Biochemist: A phenylalanine sits on a helix of our target, bacteriohemerythrin from Bacillota, with a leucine, a valine and several lysines nearby. A 63-residue minibinder is modelled against that patch.

The target sequence is: MIQWKESYRLGIEEIDEQHKKLFEIANRAYELLKNDFVTDKYDRIVDIIEELKDYAVYHFSFEEKYMASIKYRKLFSHKVIHDDFIAKINEVDLDNVDESQDEYLLGILDFVVQWIEQHILGTDRQYVS

The starting binder is: MSSFSEKLKEAAEILRELLEEFPGIDTEDFLDDFVDYFGDDEDEEEKEELKEFLKEMIKELRR

Structure prediction before any mutation:
Amino acid sequence: MIQWKESYRLGIEEIDEQHKKLFEIANRAYELLKNDFVTDKYDRIVDIIEELKDYAVYHFSFEEKYMASIKYRKLFSHKVIHDDFIAKINEVDLDNVDESQDEYLLGILDFVVQWIEQHILGTDRQYVS
Amino acid sequence: MSSFSEKLKEAAEILRELLEEFPGIDTEDFLDDFVDYFGDDEDEEEKEELKEFLKEMIKELRR
Repeated sequence: MIQWKESYRLGIEEIDEQHKKLFEIANRAYELLKNDFVTDKYDRIVDIIEELKDYAVYHFSFEEKYMASIKYRKLFSHKVIHDDFIAKINEVDLDNVDESQDEYLLGILDFVVQWIEQHILGTDRQYVS
Repeated sequence: MSSFSEKLKEAAEILRELLEEFPGIDTEDFLDDFVDYFGDDEDEEEKEELKEFLKEMIKELRR
């Protein structure tokens, strides 16, 4: 159910595509979690969450390079925000997830998606004015 | 471990990474940004100490 919205568009093609990719990865995990016909979905959802984390690291690096190229004066605090998010994702315990933990995985996905949305609409939008 | 010491360690690591990747970056903007973001008190003396500490770190990193 999580989809890219035009309200997220910043106007920087590569960054907009990367933001779309973040939502696409997250949506794959949501769709698997809802699917009662997949017997090994929890391991696969964990793999997707790791994929999402890896892509976020790549995307944040790209975004920080863009901010540096335009001499964005809040690059430092923006990078702190990126690093804090990655640290929070790294604290999530994914080693013992099983079929009794649907709400746990949903909570992780909800946290990630809400963070991404608010980051784009609030924090990222500041560097495109 | 104090909140102040922890903030300084975090700022130092981030500044080092940014200066290594972008050596021509305007550090004055970063110092102002740091004080605005991490300044959790209104004491001008403490803000100035943070700035001076970071200025010295930048000199060390650029040697």

How do the two meet?

Structural biologist: Every structure and binding outcome here is a prediction, with no measurement behind it. That phenylalanine is target F76, and binder I14, L18, F30, F34 and F38 gather around it from two helices. Binder D33 hydrogen-bonds to the target backbone at F76 and S77. Binder Y37 lies against target S77 and V80, while F22, in a binder loop, reaches target E64, K65 and A68.

Biochemist: What's the predicted binding outcome of D43S in the binder?

Structural biologist: No meaningful shift. Neither aspartate nor serine at this loop position keeps a steady contact with the target. Elsewhere, binder D29 loses contact with target R73, at no apparent cost. The starting design stays.

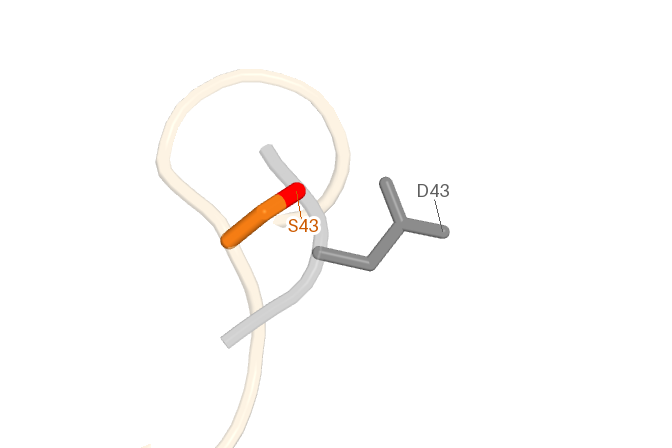
D43S, with the old side chain gray and the new one orange; target residues, blue in close-ups, are too distant to appear here. Throughout, dashed lines are the polar contacts of just the one model drawn; the text goes by what most predictions agree on, which may be fewer bonds.

Biochemist: Does E21A favour binding in the model, or disfavour it?

Structural biologist: Neither, it seems. The glutamate on helix 1 rests against target K65, and alanine gives up that contact, which suggests it is worth little in this design. The mutation is not kept.

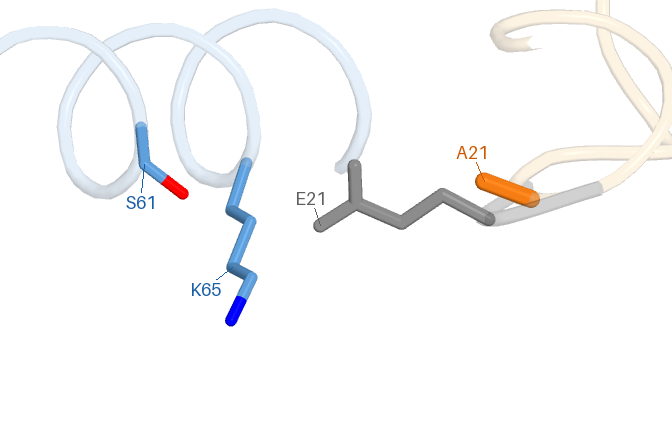
E21A on the binder, with target S61 and K65.

Biochemist: What is the expected affinity change for the D36N variant?

Structural biologist: None to speak of. The aspartate on helix 2 only grazes target R73, and the neutral asparagine has no lasting contact, so there is probably little to lose. D36 stays.

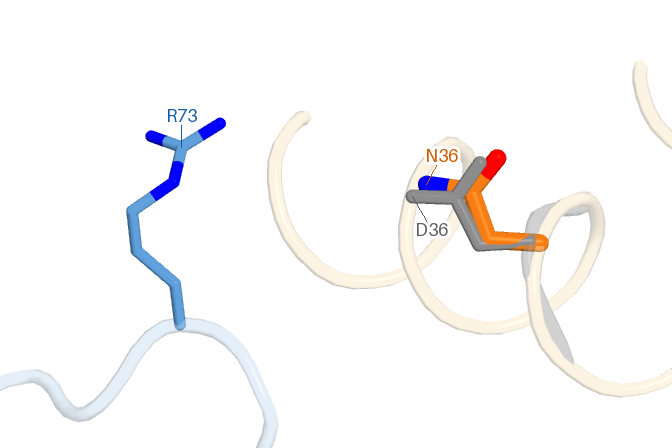
D36N on the binder, with target R73.

Biochemist: What's the computed outcome of L18F?

Structural biologist: An improvement, making this the best design so far. Both side chains reach from helix 1 to target L75, F76 and K79, but the larger ring may fill that mostly nonpolar space better. The neighbours adjust too: binder E21 gains a salt bridge to target K79, and binder F22 also meets that lysine. Binder E10 no longer sits near the like charge of target D84, while binder I14 lets go of target K79 and V80.

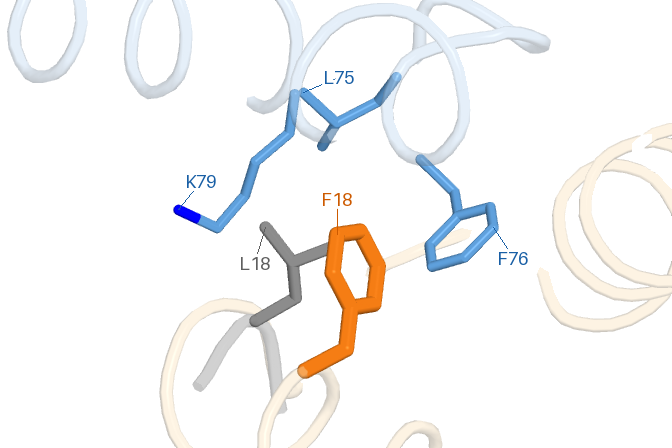
L18F on the binder, with target L75, F76 and K79.

Biochemist: With F18 in place, is D33T predicted to favour binding or disfavour it?

Structural biologist: To disfavour it. The aspartate on helix 2 hydrogen-bonds to target S77 and to the backbone of target F76 and S77. Threonine touches both residues and target V80, but makes none of those bonds. Binder D29 picks up hydrogen bonds to target S77, while binder F18, E21 and F22 lose their hold on target K79. A carboxylate at position 33 seems to seat the helix better, so D33 stays.

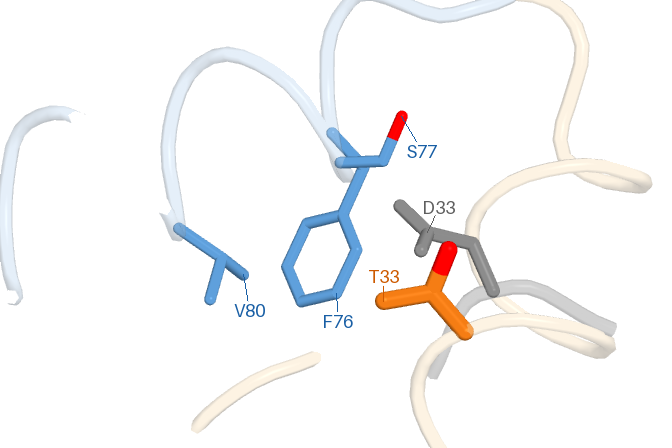
D33T, with the old binder laid onto the new pose, beside target F76, S77 and V80.

Biochemist: What affinity change is expected for F22V?

Structural biologist: A decrease. In the best design so far, this loop phenylalanine spans target E64, A68, L75 and K79. Valine reaches only L75 and is presumably too short to cover the patch. F22 is retained.

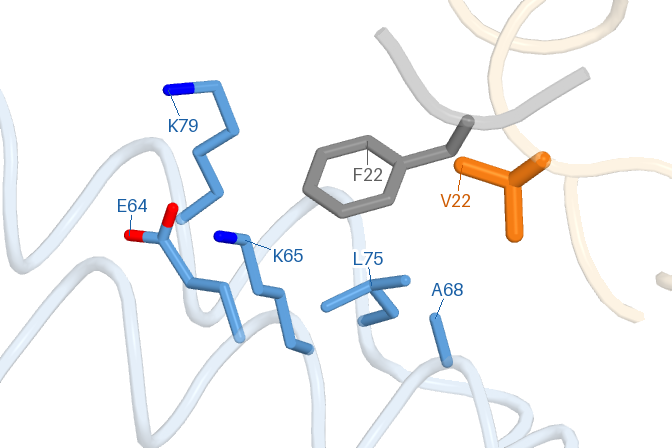
F22V on the binder, with target E64, K65, A68, L75 and K79.

Biochemist: What's the modelled binding outcome of F30Y?

Structural biologist: A large improvement. The phenylalanine on helix 2 contacts target F76, whereas tyrosine lies against target R73 and L75. Binder L15 and D33 now close against target F76, although binder D29 loses target R73 and binder Y37 loses target S77. A ring with a polar tip may suit the boundary between a leucine and an arginine, though no new hydrogen bond appears. L18F/F30Y is the best design so far.

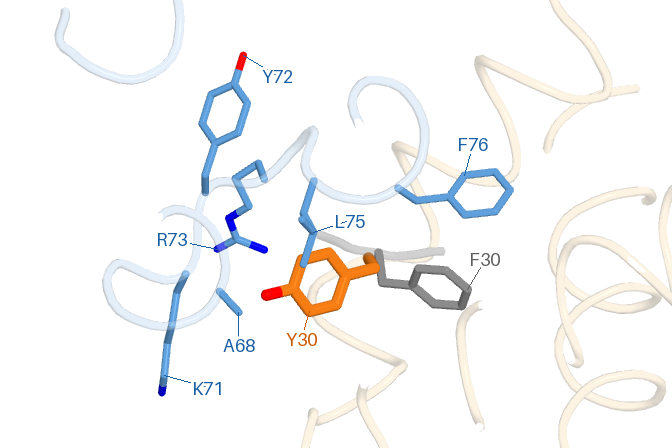
F30Y on the binder, with target A68, K71, Y72, R73, L75 and F76.

Biochemist: Does E20S/E21A favour or disfavour predicted binding?

Structural biologist: Favours it, and both mutations are carried forward. Position 20 on helix 1 has no steady target contact either way. Binder E21 has a salt bridge to target K79 but also sits near the negative charge of target E64; alanine merely brushes K79, and binder F18 loses contact with that lysine. Relief of repulsion may outweigh the lost bridge. Still, E21A alone makes no real difference in the starting design, so neither mutation can take the credit by itself.

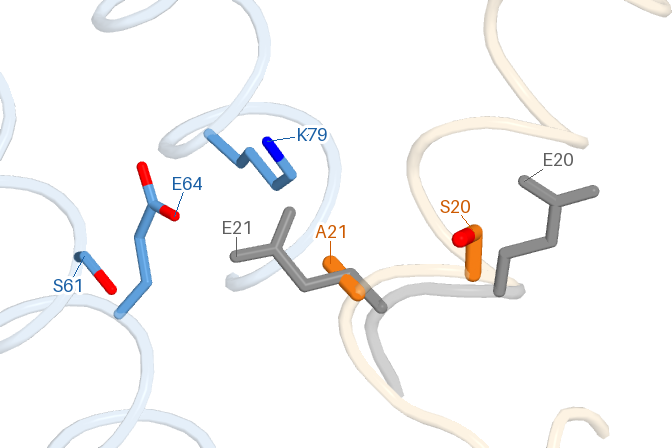
E20S/E21A on the binder, with target S61, E64 and K79.

Biochemist: What is the expected affinity change for the E17H variant?

Structural biologist: Nothing appreciable. The glutamate on helix 1 sits near another acid, target D83, and histidine replaces that pairing with a hydrogen bond. It looks like better chemistry, so the contacts don't explain the flat result. E17 stays.

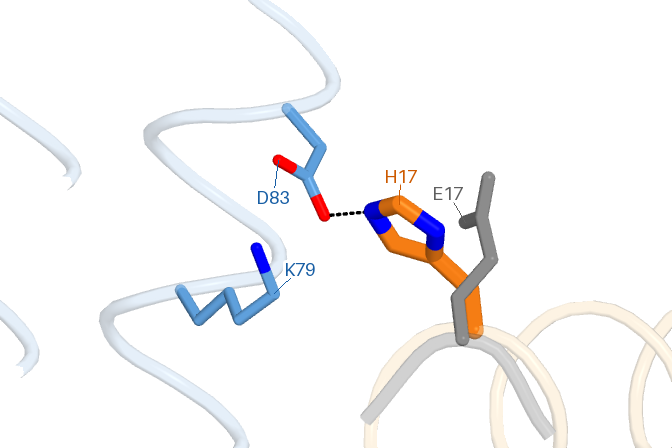
E17H on the binder, with target K79 and D83.

Biochemist: What's the predicted outcome of F22Y/F38M?

Structural biologist: A large reduction in binding. Tyrosine in the loop keeps only target A68, dropping E64, L75 and K79. On helix 2, methionine loses the contact that F38 makes with target F76. Binder D33 and Y37 also stop pressing against F76, and D33 loses a hydrogen bond to the backbone of target L75. Both mutated sites lose contacts, so the blame can't be assigned to one. Neither is kept.

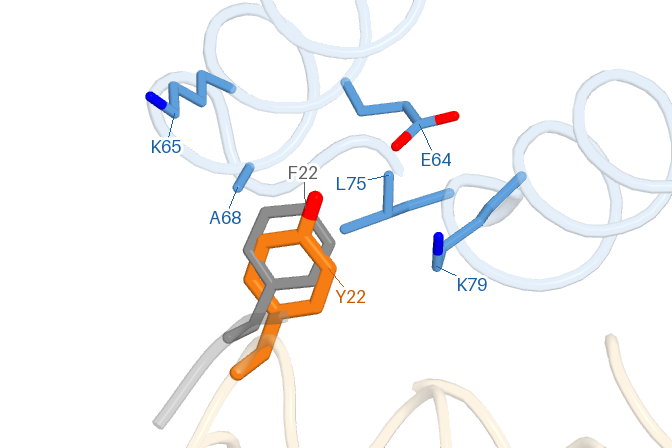
F22Y on the binder, with target E64, K65, A68, L75 and K79.

Biochemist: Does Y37H favour binding or disfavour it?

Structural biologist: Strongly disfavours it, in the prediction. The tyrosine on helix 2 covers target F76 and V80; histidine keeps V80 but meets target S77 in place of F76. Binder L15 also loses target F76, and binder D33 its bond to the target L75 backbone. The smaller, more polar ring is probably a poor cover for this spot. Y37 stays.

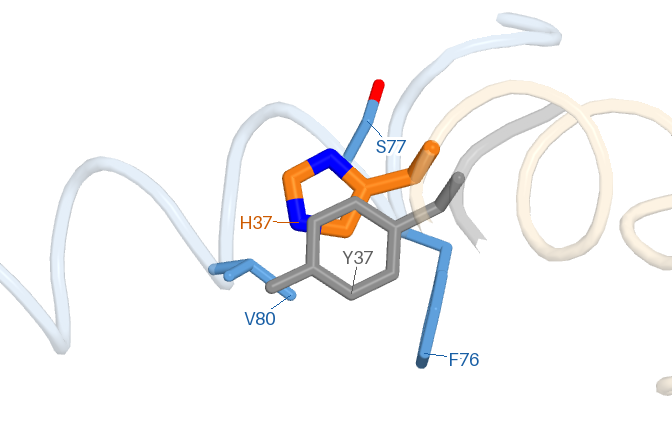
Y37H on the binder, with target F76, S77 and V80.

Biochemist: How is affinity expected to change with Y30M/F34A?

Structural biologist: It decreases. Methionine at 30 touches target F76 instead of R73 and L75, while alanine at 34 still reaches F76 with much less side chain to offer. Binder D33 loses its packing against target R73 and F76 and its bond to the L75 backbone. New contacts elsewhere, including binder D29 with target R73, apparently don't compensate. Either helix 2 mutation could be responsible, and both are dropped.

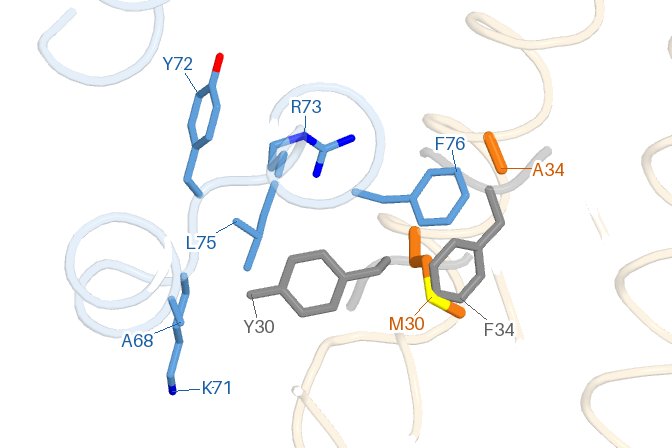
Y30M/F34A on the binder, with target A68, K71, Y72, R73, L75 and F76.

Biochemist: What's the computed binding outcome of Y37F?

Structural biologist: A large reduction. Tyrosine rests on target F76 and V80, but with phenylalanine the binder can't be placed reliably, so there are no new contacts to interpret. Together with Y37H, this suggests that both the ring and its hydroxyl matter, although the contacts don't show what the hydroxyl does. Y37 is retained.

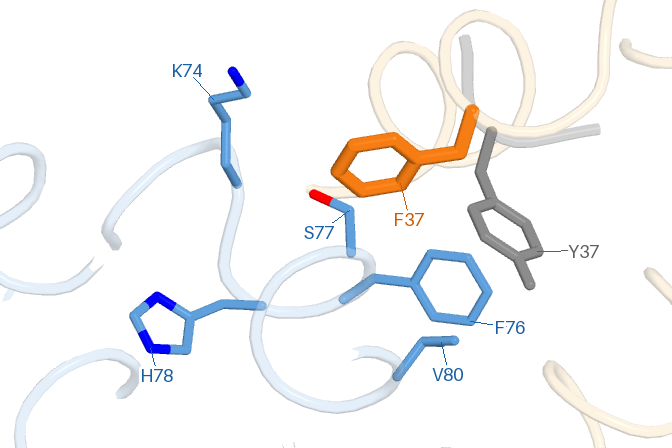
Y37F, with the variant laid onto the earlier design's pose, beside target K74, F76, S77, H78 and V80.

Biochemist: Does the model have D29L/F34I favouring binding or disfavouring it?

Structural biologist: Neither, apparently. On helix 2, leucine at 29 settles against target K71, which the aspartate hardly reaches, and isoleucine at 34 keeps the contact with target F76. Binder D33 loses its packing against F76 and its bond to the target L75 backbone. Position 34 may accept another bulky nonpolar residue, or a gain and a loss may cancel. The pair is not adopted.

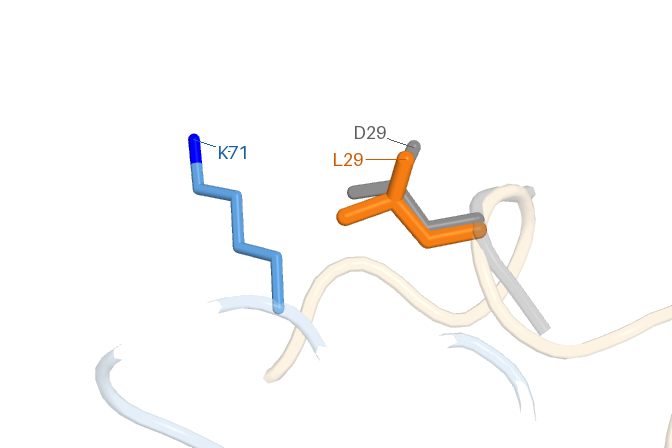
D29L on the binder, with target K71.

Biochemist: What is the expected affinity change for F22W?

Structural biologist: A decrease. Tryptophan in the loop keeps target E64, A68 and L75 but trades target K79 for K65, and binder D33 loses its bond to the target L75 backbone. Since valine also does worse, fit probably matters more here than sheer size. F22 stays.

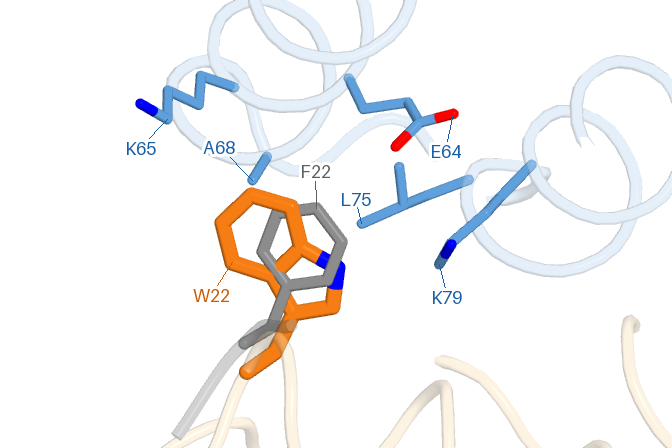
F22W on the binder, with target E64, K65, A68, L75 and K79.

Biochemist: What's the predicted binding outcome of F18M?

Structural biologist: A large reduction. Methionine still touches target L75 and F76 and adds K79, but its surroundings rearrange. Binder I14 moves from target F76 to V80, and binder D33 loses its packing against F76 and its bond to the target L75 backbone. Binder T27 and F22 gain target F76 and K65, respectively. Phenylalanine outdoes both leucine and methionine here, perhaps because a rigid ring holds its neighbours in place. F18 is kept.

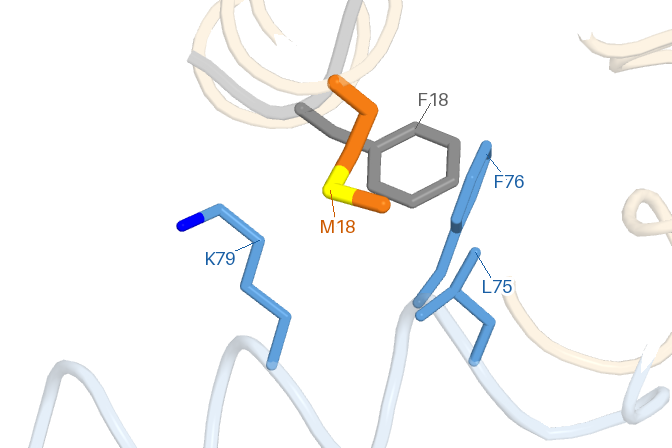
F18M on the binder, with target L75, F76 and K79.

Biochemist: Does L15K favour or disfavour modelled binding?

Structural biologist: Disfavours it, by a wide margin. The leucine on helix 1 touches target F76, whereas lysine finds no stable partner on the target, and binder D33 again loses its bond to the target L75 backbone. A charge is probably costly so near this nonpolar cluster. L15 stays.

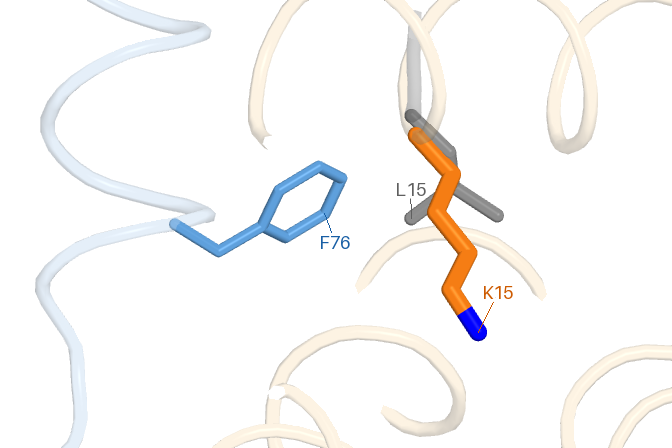
L15K on the binder, with target F76.

Biochemist: Which design is best overall?

Structural biologist: L18F/E20S/E21A/F30Y. It is predicted to bind far better than the starting design, and its interface is modelled with confidence.

Its sequence is: MSSFSEKLKEAAEILREFLSAFPGIDTEDYLDDFVDYFGDDEDEEEKEELKEFLKEMIKELRR

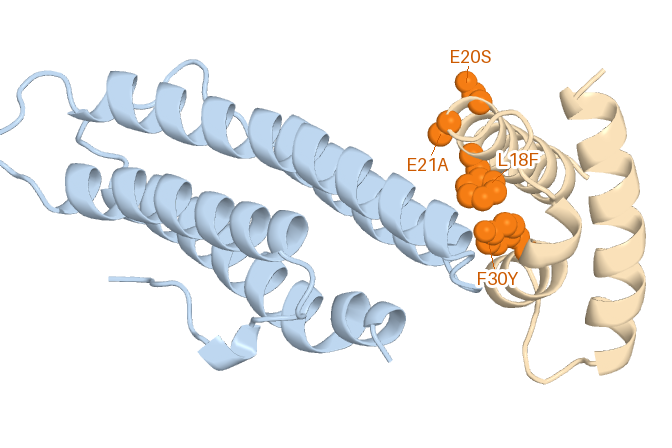
The whole final complex, with the target pale blue, the binder pale orange and the side chains that differ from the start as orange spheres.

Biochemist: So what does this target want from a binder?

Structural biologist: The predictions favour a largely nonpolar collar around target F76, built from binder I14, L15, F18, F34, Y37 and F38. Within it, they prefer phenylalanine at 18, tyrosine at 37 and leucine over lysine at 15. Beside it, they favour phenylalanine at binder position 22, spanning target E64, A68, L75 and K79, and tyrosine at 30, against target R73 and L75. Binder D33 supplies the polar anchor, hydrogen-bonding to the target backbone from L75 to S77. At the rim, serine and alanine together do better than glutamates at binder positions 20 and 21.

The things to avoid, on these predictions, are a positive charge at binder position 15, a flexible chain at 18, a much smaller or larger residue at 22, and loss of the carboxylate at 33. Even a similar-looking ring is no safe substitute for the tyrosine at 37.